Engineer: What are we starting from, and how does it sit?

The target is a translational machinery protein from Betaproteobacteria, possibly a single domain: MSHYHCVVWIDHREAHVIHFKPDDAEESIIHPKSKHKAHLHHKEGVIGPGKTPPDDKYNQEVADAIKDAGEILIVGPSTAKLELFKYLQKHAPAIAARVVSVETVDHPTDGQLLKFARRHFEADDRMRPQT

The starting antibody Fv: VH: EVQLVESGGGLIQPGGSLRLSCVVSGFIFGNSYMSWIRQAPGKGLEWVSVIKNSGSTYYADSVKGRFTISRDSSQNTLYLQMNSLRAEDTAVYYCARTGSLEGAWGQGTLVTVSS VL: DIQMTQSPSPLSASVGDRVTITCQASQDIDDYLNWYQQKPGKAPKLLIHDDFFLAAGVPSRFSGSGSGTDFTFTISSLQPEDIATYYCQQIKSIPYTFGGGTKVEIK

In silico complex, binder last:
């Protein structure tokens, strides 16, 4: 089933991908493959807890999940959404061109996420009813 | 890092015309959902106009037929053409990116319509 | 057109108080409602989108609730920097009307 619109909520632990129409939605969850969290190697002069480095395999799995969407909304609570968008700009510019916004959204339920996304596209005249 | 900068305000006589500009910068711009909102001195906010991604335009009844919203995507600029100005149009005019949690507003440009 | 009625206006409170501002729509707007903060001499700033989502960088002491015609904006613990005028705006249908504003002052 093909859905034109997609929203991704992403943090460093999981990405919730929802493909949707006005009256239908399909969702999936993507986790990083790596099980080991390295607090980052301590480079000279860097002390304390480091940020998780960008995970290219994780970002690529998300890219693969959204590659066929016509319009994409990326959201999340922290830096993972920006890391994903930068990854897309560098490695999948055709997908990045379909990202309409990158916004901060704290941990919503999947129902709240879908509602937010539908309204975002509706407000922009991007949502098409079944004609 | 979205920035909106209005210009073109000033003092004008009733019946005159002004064109306001709003230059927009930042990432994810090609599909601006942009609004003009005004605030008369000491008063509240009043919605004036919107241009949607589709290019469809909408206006408050108080300005319909006199004001025209438009944009030039090649210059990242939103416009408000204001004709047949009246004293009640005196306000600070804000451009705003709406329909987004990054709902940024410009600092406004003052339009004064007075004899 | 949908009229938006805010109360109270003005409002005086002490630092640390819970502040509540209400907004009433003349017709059902579901929860298509935004809240804005405007500090003196500044442009408005979006605080809450769709009566629920905090805009980027907005502290968690701000919240919105309600549906239909009756809406509540809450500051859980008023801070000195929260001196401002607060506006609701319905975003259900054009024209996207604002409430009249509530000026919040420190006592």
């Amino acid at each position: 089933m093909s859905h034109y619109h997609c929203v991704v909520w992403i943090d460093h632990r999981e990405a919730h991908v929802i493909h949707f129409k006005p009256d239908d939605a399909e969702e999936s969850i993507i986790h990083p493959k790596s099980k080991h969290k390295a607090h980052l190697h301590h480079k000279e002069g860097v002390i304390g807890p480091g940020k998780t480095p960008p995970d290219d395999k994780y970002n690529q799995e998300v890219a693969d999940a959204i590659k066929d969407a016509g319009e994409i909304l990326i959201v999340g609570p922290s830096t993972a959404k920006l890391e994903l968008f930068k990854y897309l700009q560098k490695h999948a510019p055709a997908i990045a061109a379909r990202v309409v916004s990158v916004e901060t959204v704290d941990h919503p339920t999947d129902g709240q996420l879908l509602k937010f996304a539908r309204r975002h596209f509706e407000a922009d005249d991007r949502m098409r009813p079944q004609t | 890092e979205v920035q909106l900068v209005e210009s073109g305000g000033g003092l004008i006589q009733p019946g005159g015309s002004l064109r306001l500009s709003c230059v927009v910068s930042g990432f994810i711009f090609g599909n601006s959902y942009m609004s003009w909102i005004r605030q008369a001195p000491g008063k509240g906010l009043e919605w004036v106009s919107v241009i949607k991604n589709s290019g469809s335009t909408y206006y408050a009844d108080s300005v319909k037929g006199r004001f025209t919203i438009s944009r030039d995507s090649s210059q990242n600029t939103l416009y408000l053409q204001m004709n047949s100005l009246r004293a009640e149009d005196t306000a600070v005019y804000y451009c705003a990116r709406t329909g987004s949690l990054e709902g940024a507003w410009g600092q406004g440009t003052l339009v004064t319509v007075s004899s | 057109d949908i009229q938006m009625t805010q109360s109270p206006s003005p409002l005086s409170a002490s630092v640390g108080d819970r502040v509540t501002i209400t907004c009433q729509a003349s017709q059902d707007i579901d929860d298509y409602l935004n809240w804005y903060q405007q500090k003196p001499g500044k442009a408005p700033k979006l605080l809450i989108h769709d009566d629920f989502f905090l805009a980027a960088g907005v502290p968690s002491r701000f919240s919105g609730s309600g549906s239909g015609t009756d809406f509540t904006f809450t500051i859980s613990s008023l801070q000195p920097e929260d001196i401002a005028t607060y506006y609701c705006q319905q975003i259900k249908s054009i024209p996207y009307t604002f409430g009249g504003g509530t000026k919040v002052e420190i006592k």

Analyst: All structures and outcomes here are computed, with no experimental confirmation. Numbering runs sequentially along each chain. Heavy-chain CDR-H3 meets the target's strand residue Glu103 and helix residues Phe116 and His120, while CDR-H2 lies by target Asp124 and Asp125. Light-chain Asp30, Asp31 and Asp50 form salt bridges with target Arg119, and light-chain Phe53 rests against target Val105 and Phe116.

Engineer: What does heavy-chain K52R with light-chain F53L do?

Analyst: Predicted affinity is essentially unchanged, so the starting design remains the incumbent, the best so far. Lys52 lies against target Asp125, which arginine only grazes, and leucine gives up Phe53's contacts. The pose shifts and heavy-chain Tyr33 gains a hydrogen bond to the target's His120 backbone, perhaps compensating.

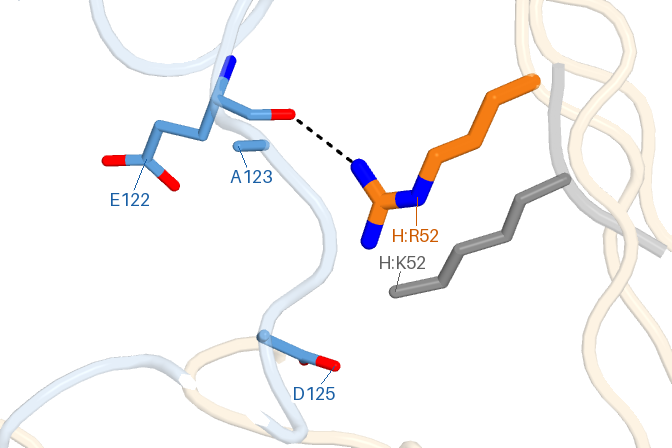
Heavy-chain K52R near target Ala123 and Asp125, with the old side chain gray, the new one orange and target residues blue. Only one of the repeated predictions is pictured each time, with dashes for its possible hydrogen bonds; the description keeps to bonds found in a majority of the models.

Engineer: And heavy-chain N53R with light-chain K92Y?

Analyst: The pair ranks higher and becomes the incumbent. Asn53 touches target Asp124, whereas the longer arginine hydrogen-bonds to the target's His120 backbone. In CDR-L3, Lys92 has no steady partner, but tyrosine hydrogen-bonds to target Gln130. The pose also moves, and neither mutation can be credited alone.

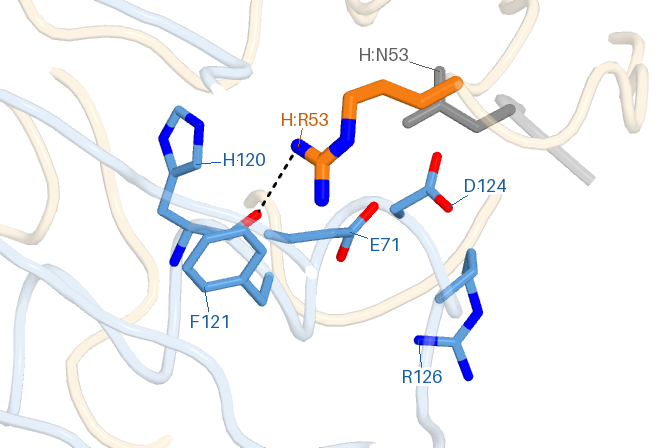
Heavy-chain N53R with target His120, Phe121 and Asp124.

Engineer: What about heavy-chain N31D in CDR-H1?

Analyst: Computed binding goes down. Asn31 leans against target Val100, and aspartate keeps no stable contact. A charge is probably harder to accommodate beside that nonpolar residue.

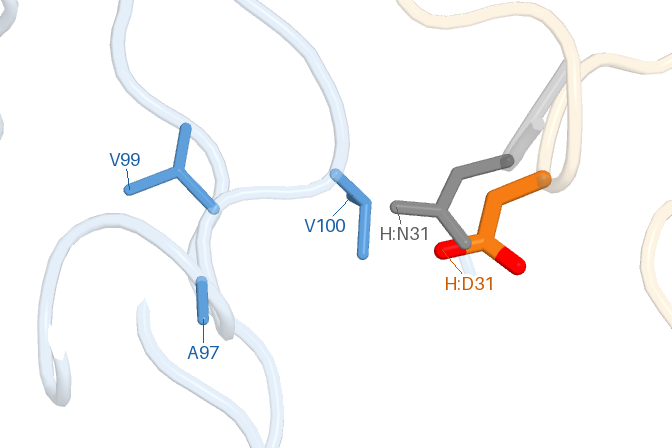
Heavy-chain N31D near target Val99 and Val100.

Engineer: How does heavy-chain K52S/R53S compare?

Analyst: It ranks about level, and the incumbent stays. The serines only brush target Asp124, losing Lys52's closer contact and Arg53's hydrogen bond. New nonpolar contacts, including heavy-chain Val50 with target Met127, may offset that.

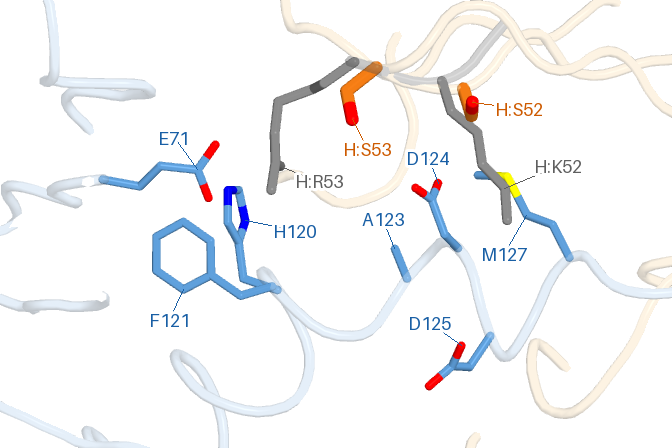
Heavy-chain K52S/R53S with target His120, Asp124 and Met127.

Engineer: What happens with heavy-chain R97I?

Analyst: The calculation disfavors it. This CDR-H3 arginine hydrogen-bonds to target Ser101 and forms a salt bridge with target Glu103. Isoleucine can do neither, and the pose shifts, pulling heavy-chain Glu102 from its contacts with the same strand.

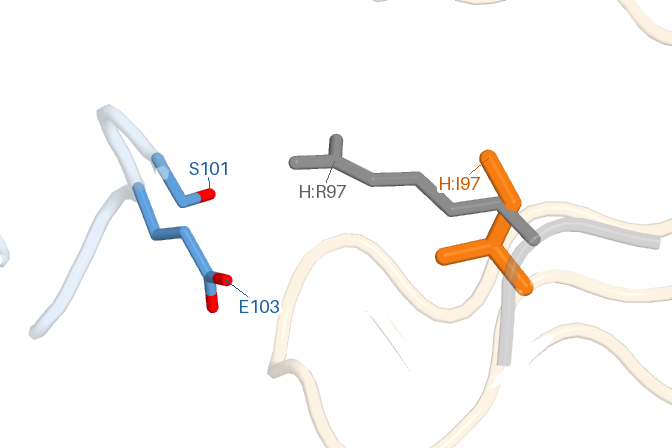
Heavy-chain R97I opposite target Ser101 and Glu103.

Engineer: And light-chain F53S?

Analyst: Predicted affinity falls sharply. In the incumbent, this CDR-L2 ring covers target Gln112 and Phe116. With serine, no reliable binding pose emerges, which suggests that this patch needs nonpolar bulk.

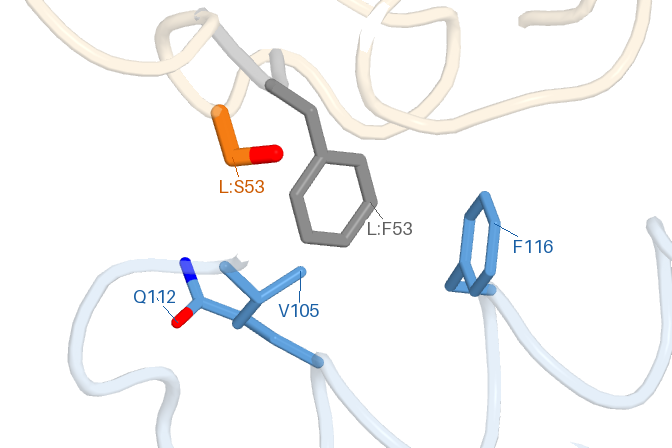
Light-chain F53S near target Val105, Gln112 and Phe116.

Engineer: What does heavy-chain K52T give?

Analyst: Computed binding goes up, making this candidate the incumbent. Lysine simply lies against target Asp124, while threonine hydrogen-bonds to it and also touches target Met127. A hydroxyl paired with a methyl group plausibly suits these mixed neighbors, and serine lacks that methyl.

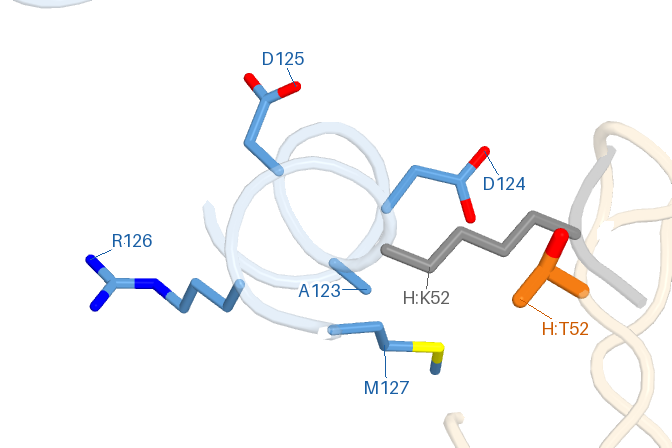
Heavy-chain K52T beside target Asp124 and Met127.

Engineer: How about heavy-chain G99L?

Analyst: It is favored by the calculation and carried forward. Both residues make the same backbone hydrogen bond to target His120, so their direct contacts don't explain the gain. Heavy-chain Arg53 does newly touch target Phe121, and replacing glycine might steady CDR-H3.

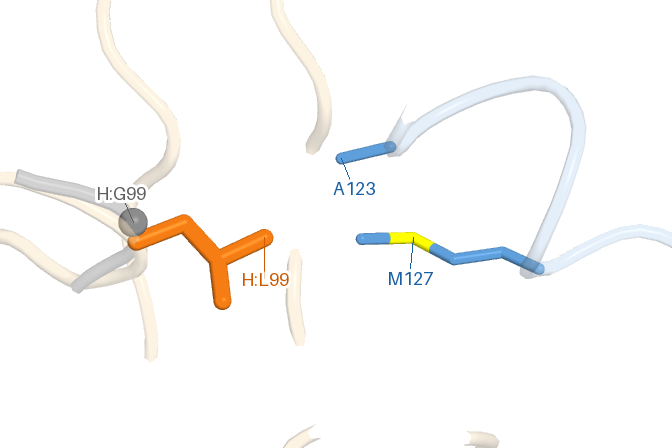
Heavy-chain G99L near target Ala123 and Met127.

Engineer: And heavy-chain T52K/L99V?

Analyst: This candidate ranks lower. Lysine still touches target Asp124 and Met127, but its hydrogen bond goes to the aspartate's backbone. Valine keeps the bond to target His120 and adds contact with target Ala123, while heavy-chain Arg53 leaves target Phe121. Losing threonine probably contributes, given the earlier result, but valine's share is unknown.

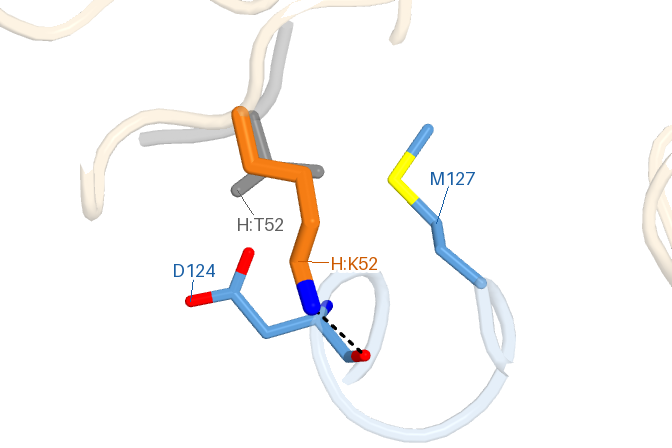
Heavy-chain T52K with target Asp124 and Met127.

Engineer: What does heavy-chain L101I do?

Analyst: Predicted affinity falls. Leu101 touches target Val105 and Phe116 and makes a backbone hydrogen bond to target Glu103. Isoleucine loses that bond and the Val105 contact, perhaps because branching near the backbone fits poorly here.

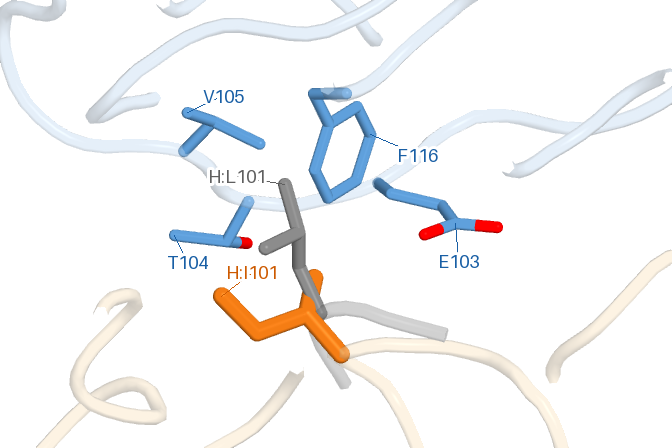
Heavy-chain L101I among target Glu103, Val105 and Phe116.

Engineer: What about heavy-chain R97T?

Analyst: Computed binding drops. Threonine replaces none of arginine's contacts with target Ser101 and Glu103. Taken with isoleucine, this suggests that the position needs reach and positive charge, which a small polar group cannot supply.

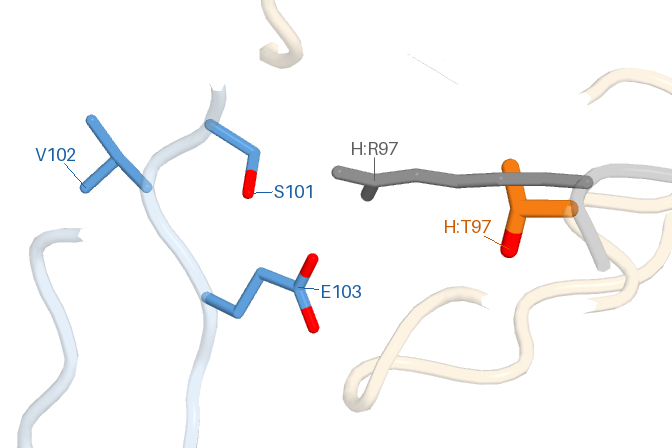
Heavy-chain R97T opposite target Ser101 and Glu103.

Engineer: And heavy-chain Y58D?

Analyst: It ranks below the incumbent. The CDR-H2 tyrosine rests against target Met127, which aspartate hardly reaches. An aromatic face likely suits methionine better than a short, charged group does. Heavy-chain Ile28 also loses its contacts with target Val99, Val100 and Ser101.

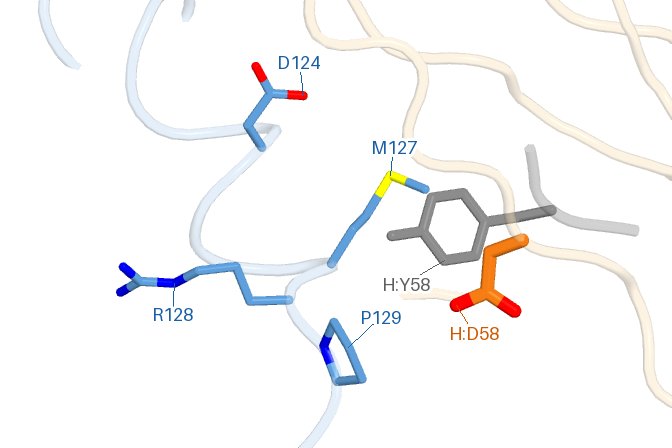
Heavy-chain Y58D near target Met127 and Arg128.

Engineer: How does heavy-chain S100F fare?

Analyst: It is disfavored by the calculation. Serine's hydrogen bond to target Glu103 gives way to a ring pressed against that glutamate and target His120. Heavy-chain Glu102 ends up close to the like-charged Glu103, and heavy-chain Ile28 loses its contacts, so the bulk may disturb the wider fit.

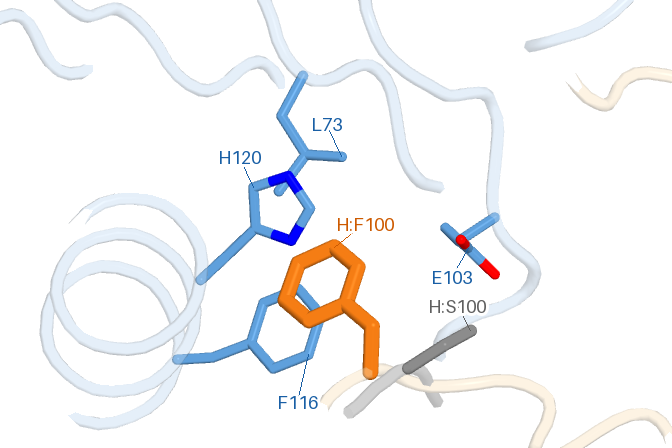
Heavy-chain S100F among target Glu103, Phe116 and His120.

Engineer: What about light-chain F53M?

Analyst: Predicted affinity rises, and this becomes the incumbent. Methionine keeps the ring's contacts with target Gln112 and Phe116, trading target Val105 for Pro108. Heavy-chain Leu101 also gains contact with target Val75. A flexible nonpolar chain may let both chains settle better.

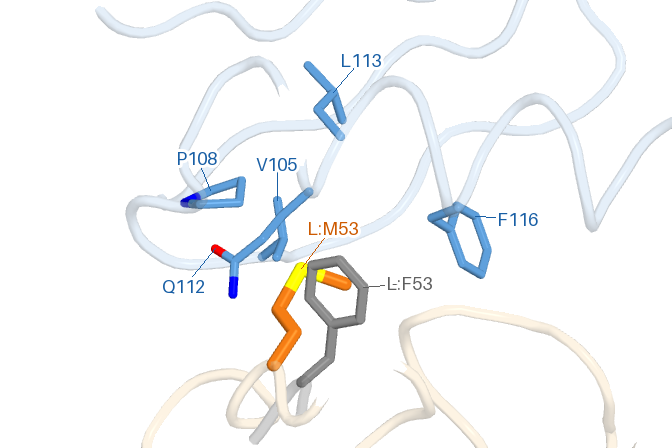
Light-chain F53M among target Pro108, Gln112 and Phe116.

Engineer: And heavy-chain I28M?

Analyst: Computed binding holds about steady, so Ile28 stays. Methionine keeps the contacts with target Val100 and Ser101 but lets go of Val99. This spot seems to tolerate either nonpolar shape.

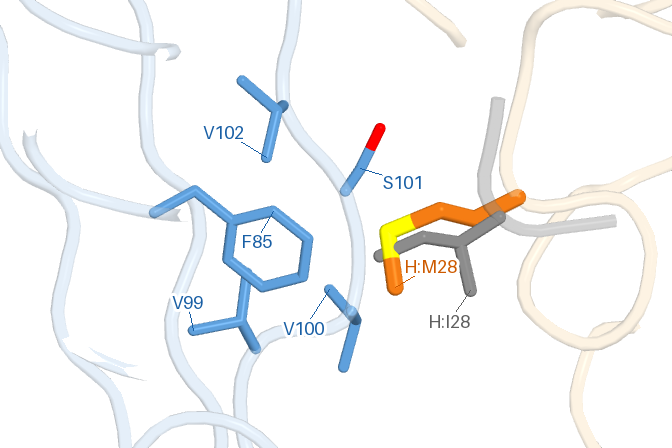
Heavy-chain I28M beside target Val99, Val100 and Ser101.

Engineer: What does heavy-chain L101I do with light-chain Met53 in place?

Analyst: It again ranks lower. This time the backbone hydrogen bond to target Glu103 survives, but leucine's contacts with target Val75 and Val105 go. In both isoleucine candidates, Val105 is lost and heavy-chain Thr52 stops hydrogen-bonding to target Asp124, so side-chain shape is the likelier cause.

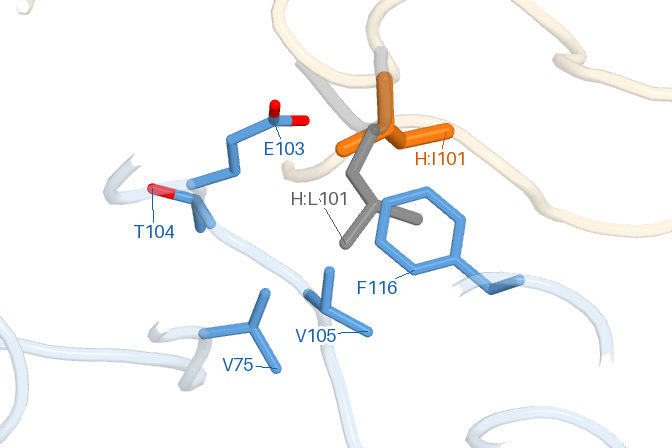
Heavy-chain L101I among target Val75, Glu103, Val105 and Phe116.

Engineer: Which design comes out best overall?

Analyst: The one carrying heavy-chain K52T/N53R/G99L and light-chain F53M/K92Y. It ranks far above the start, with a confidently predicted interface.

Its sequence: VH: EVQLVESGGGLIQPGGSLRLSCVVSGFIFGNSYMSWIRQAPGKGLEWVSVITRSGSTYYADSVKGRFTISRDSSQNTLYLQMNSLRAEDTAVYYCARTLSLEGAWGQGTLVTVSS VL: DIQMTQSPSPLSASVGDRVTITCQASQDIDDYLNWYQQKPGKAPKLLIHDDFMLAAGVPSRFSGSGSGTDFTFTISSLQPEDIATYYCQQIYSIPYTFGGGTKVEIK

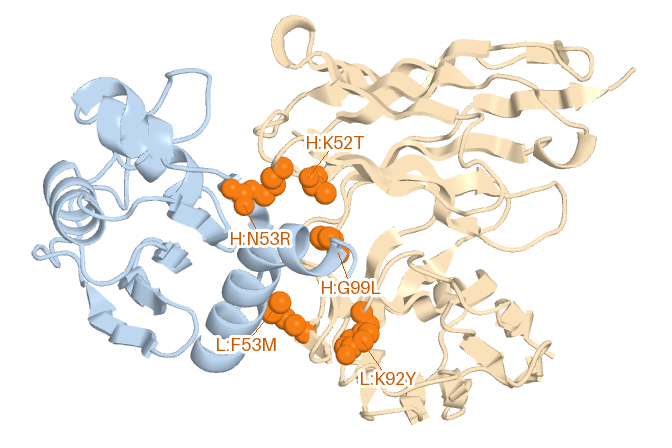
The final complex, with the target pale blue, the binder pale orange and side chains that differ from the start as orange spheres.

Engineer: So what does this target want from a binder?

Analyst: Along the target's strand, the predictions favor heavy-chain Arg97 reaching Ser101 and Glu103, with heavy-chain Leu101 spanning target Val75, Val105 and Phe116. Beside it, they favor nonpolar bulk at light-chain 53, with methionine best among those tried.

At the helix end, they favor heavy-chain Thr52 bonding to target Asp124, heavy-chain Tyr58 covering target Met127, and leucine over glycine at heavy-chain 99. Heavy-chain Arg53 and light-chain Tyr92, favored as a pair, finish against target Glu71 and Arg126 respectively. Light-chain aspartates complement target Lys115 and Arg119, though no candidate tests them.

The predictions argue against aspartate at heavy-chain 31 or 58, short uncharged residues at heavy-chain 97, phenylalanine at heavy-chain 100, isoleucine at heavy-chain 101 and, above all, serine at light-chain 53.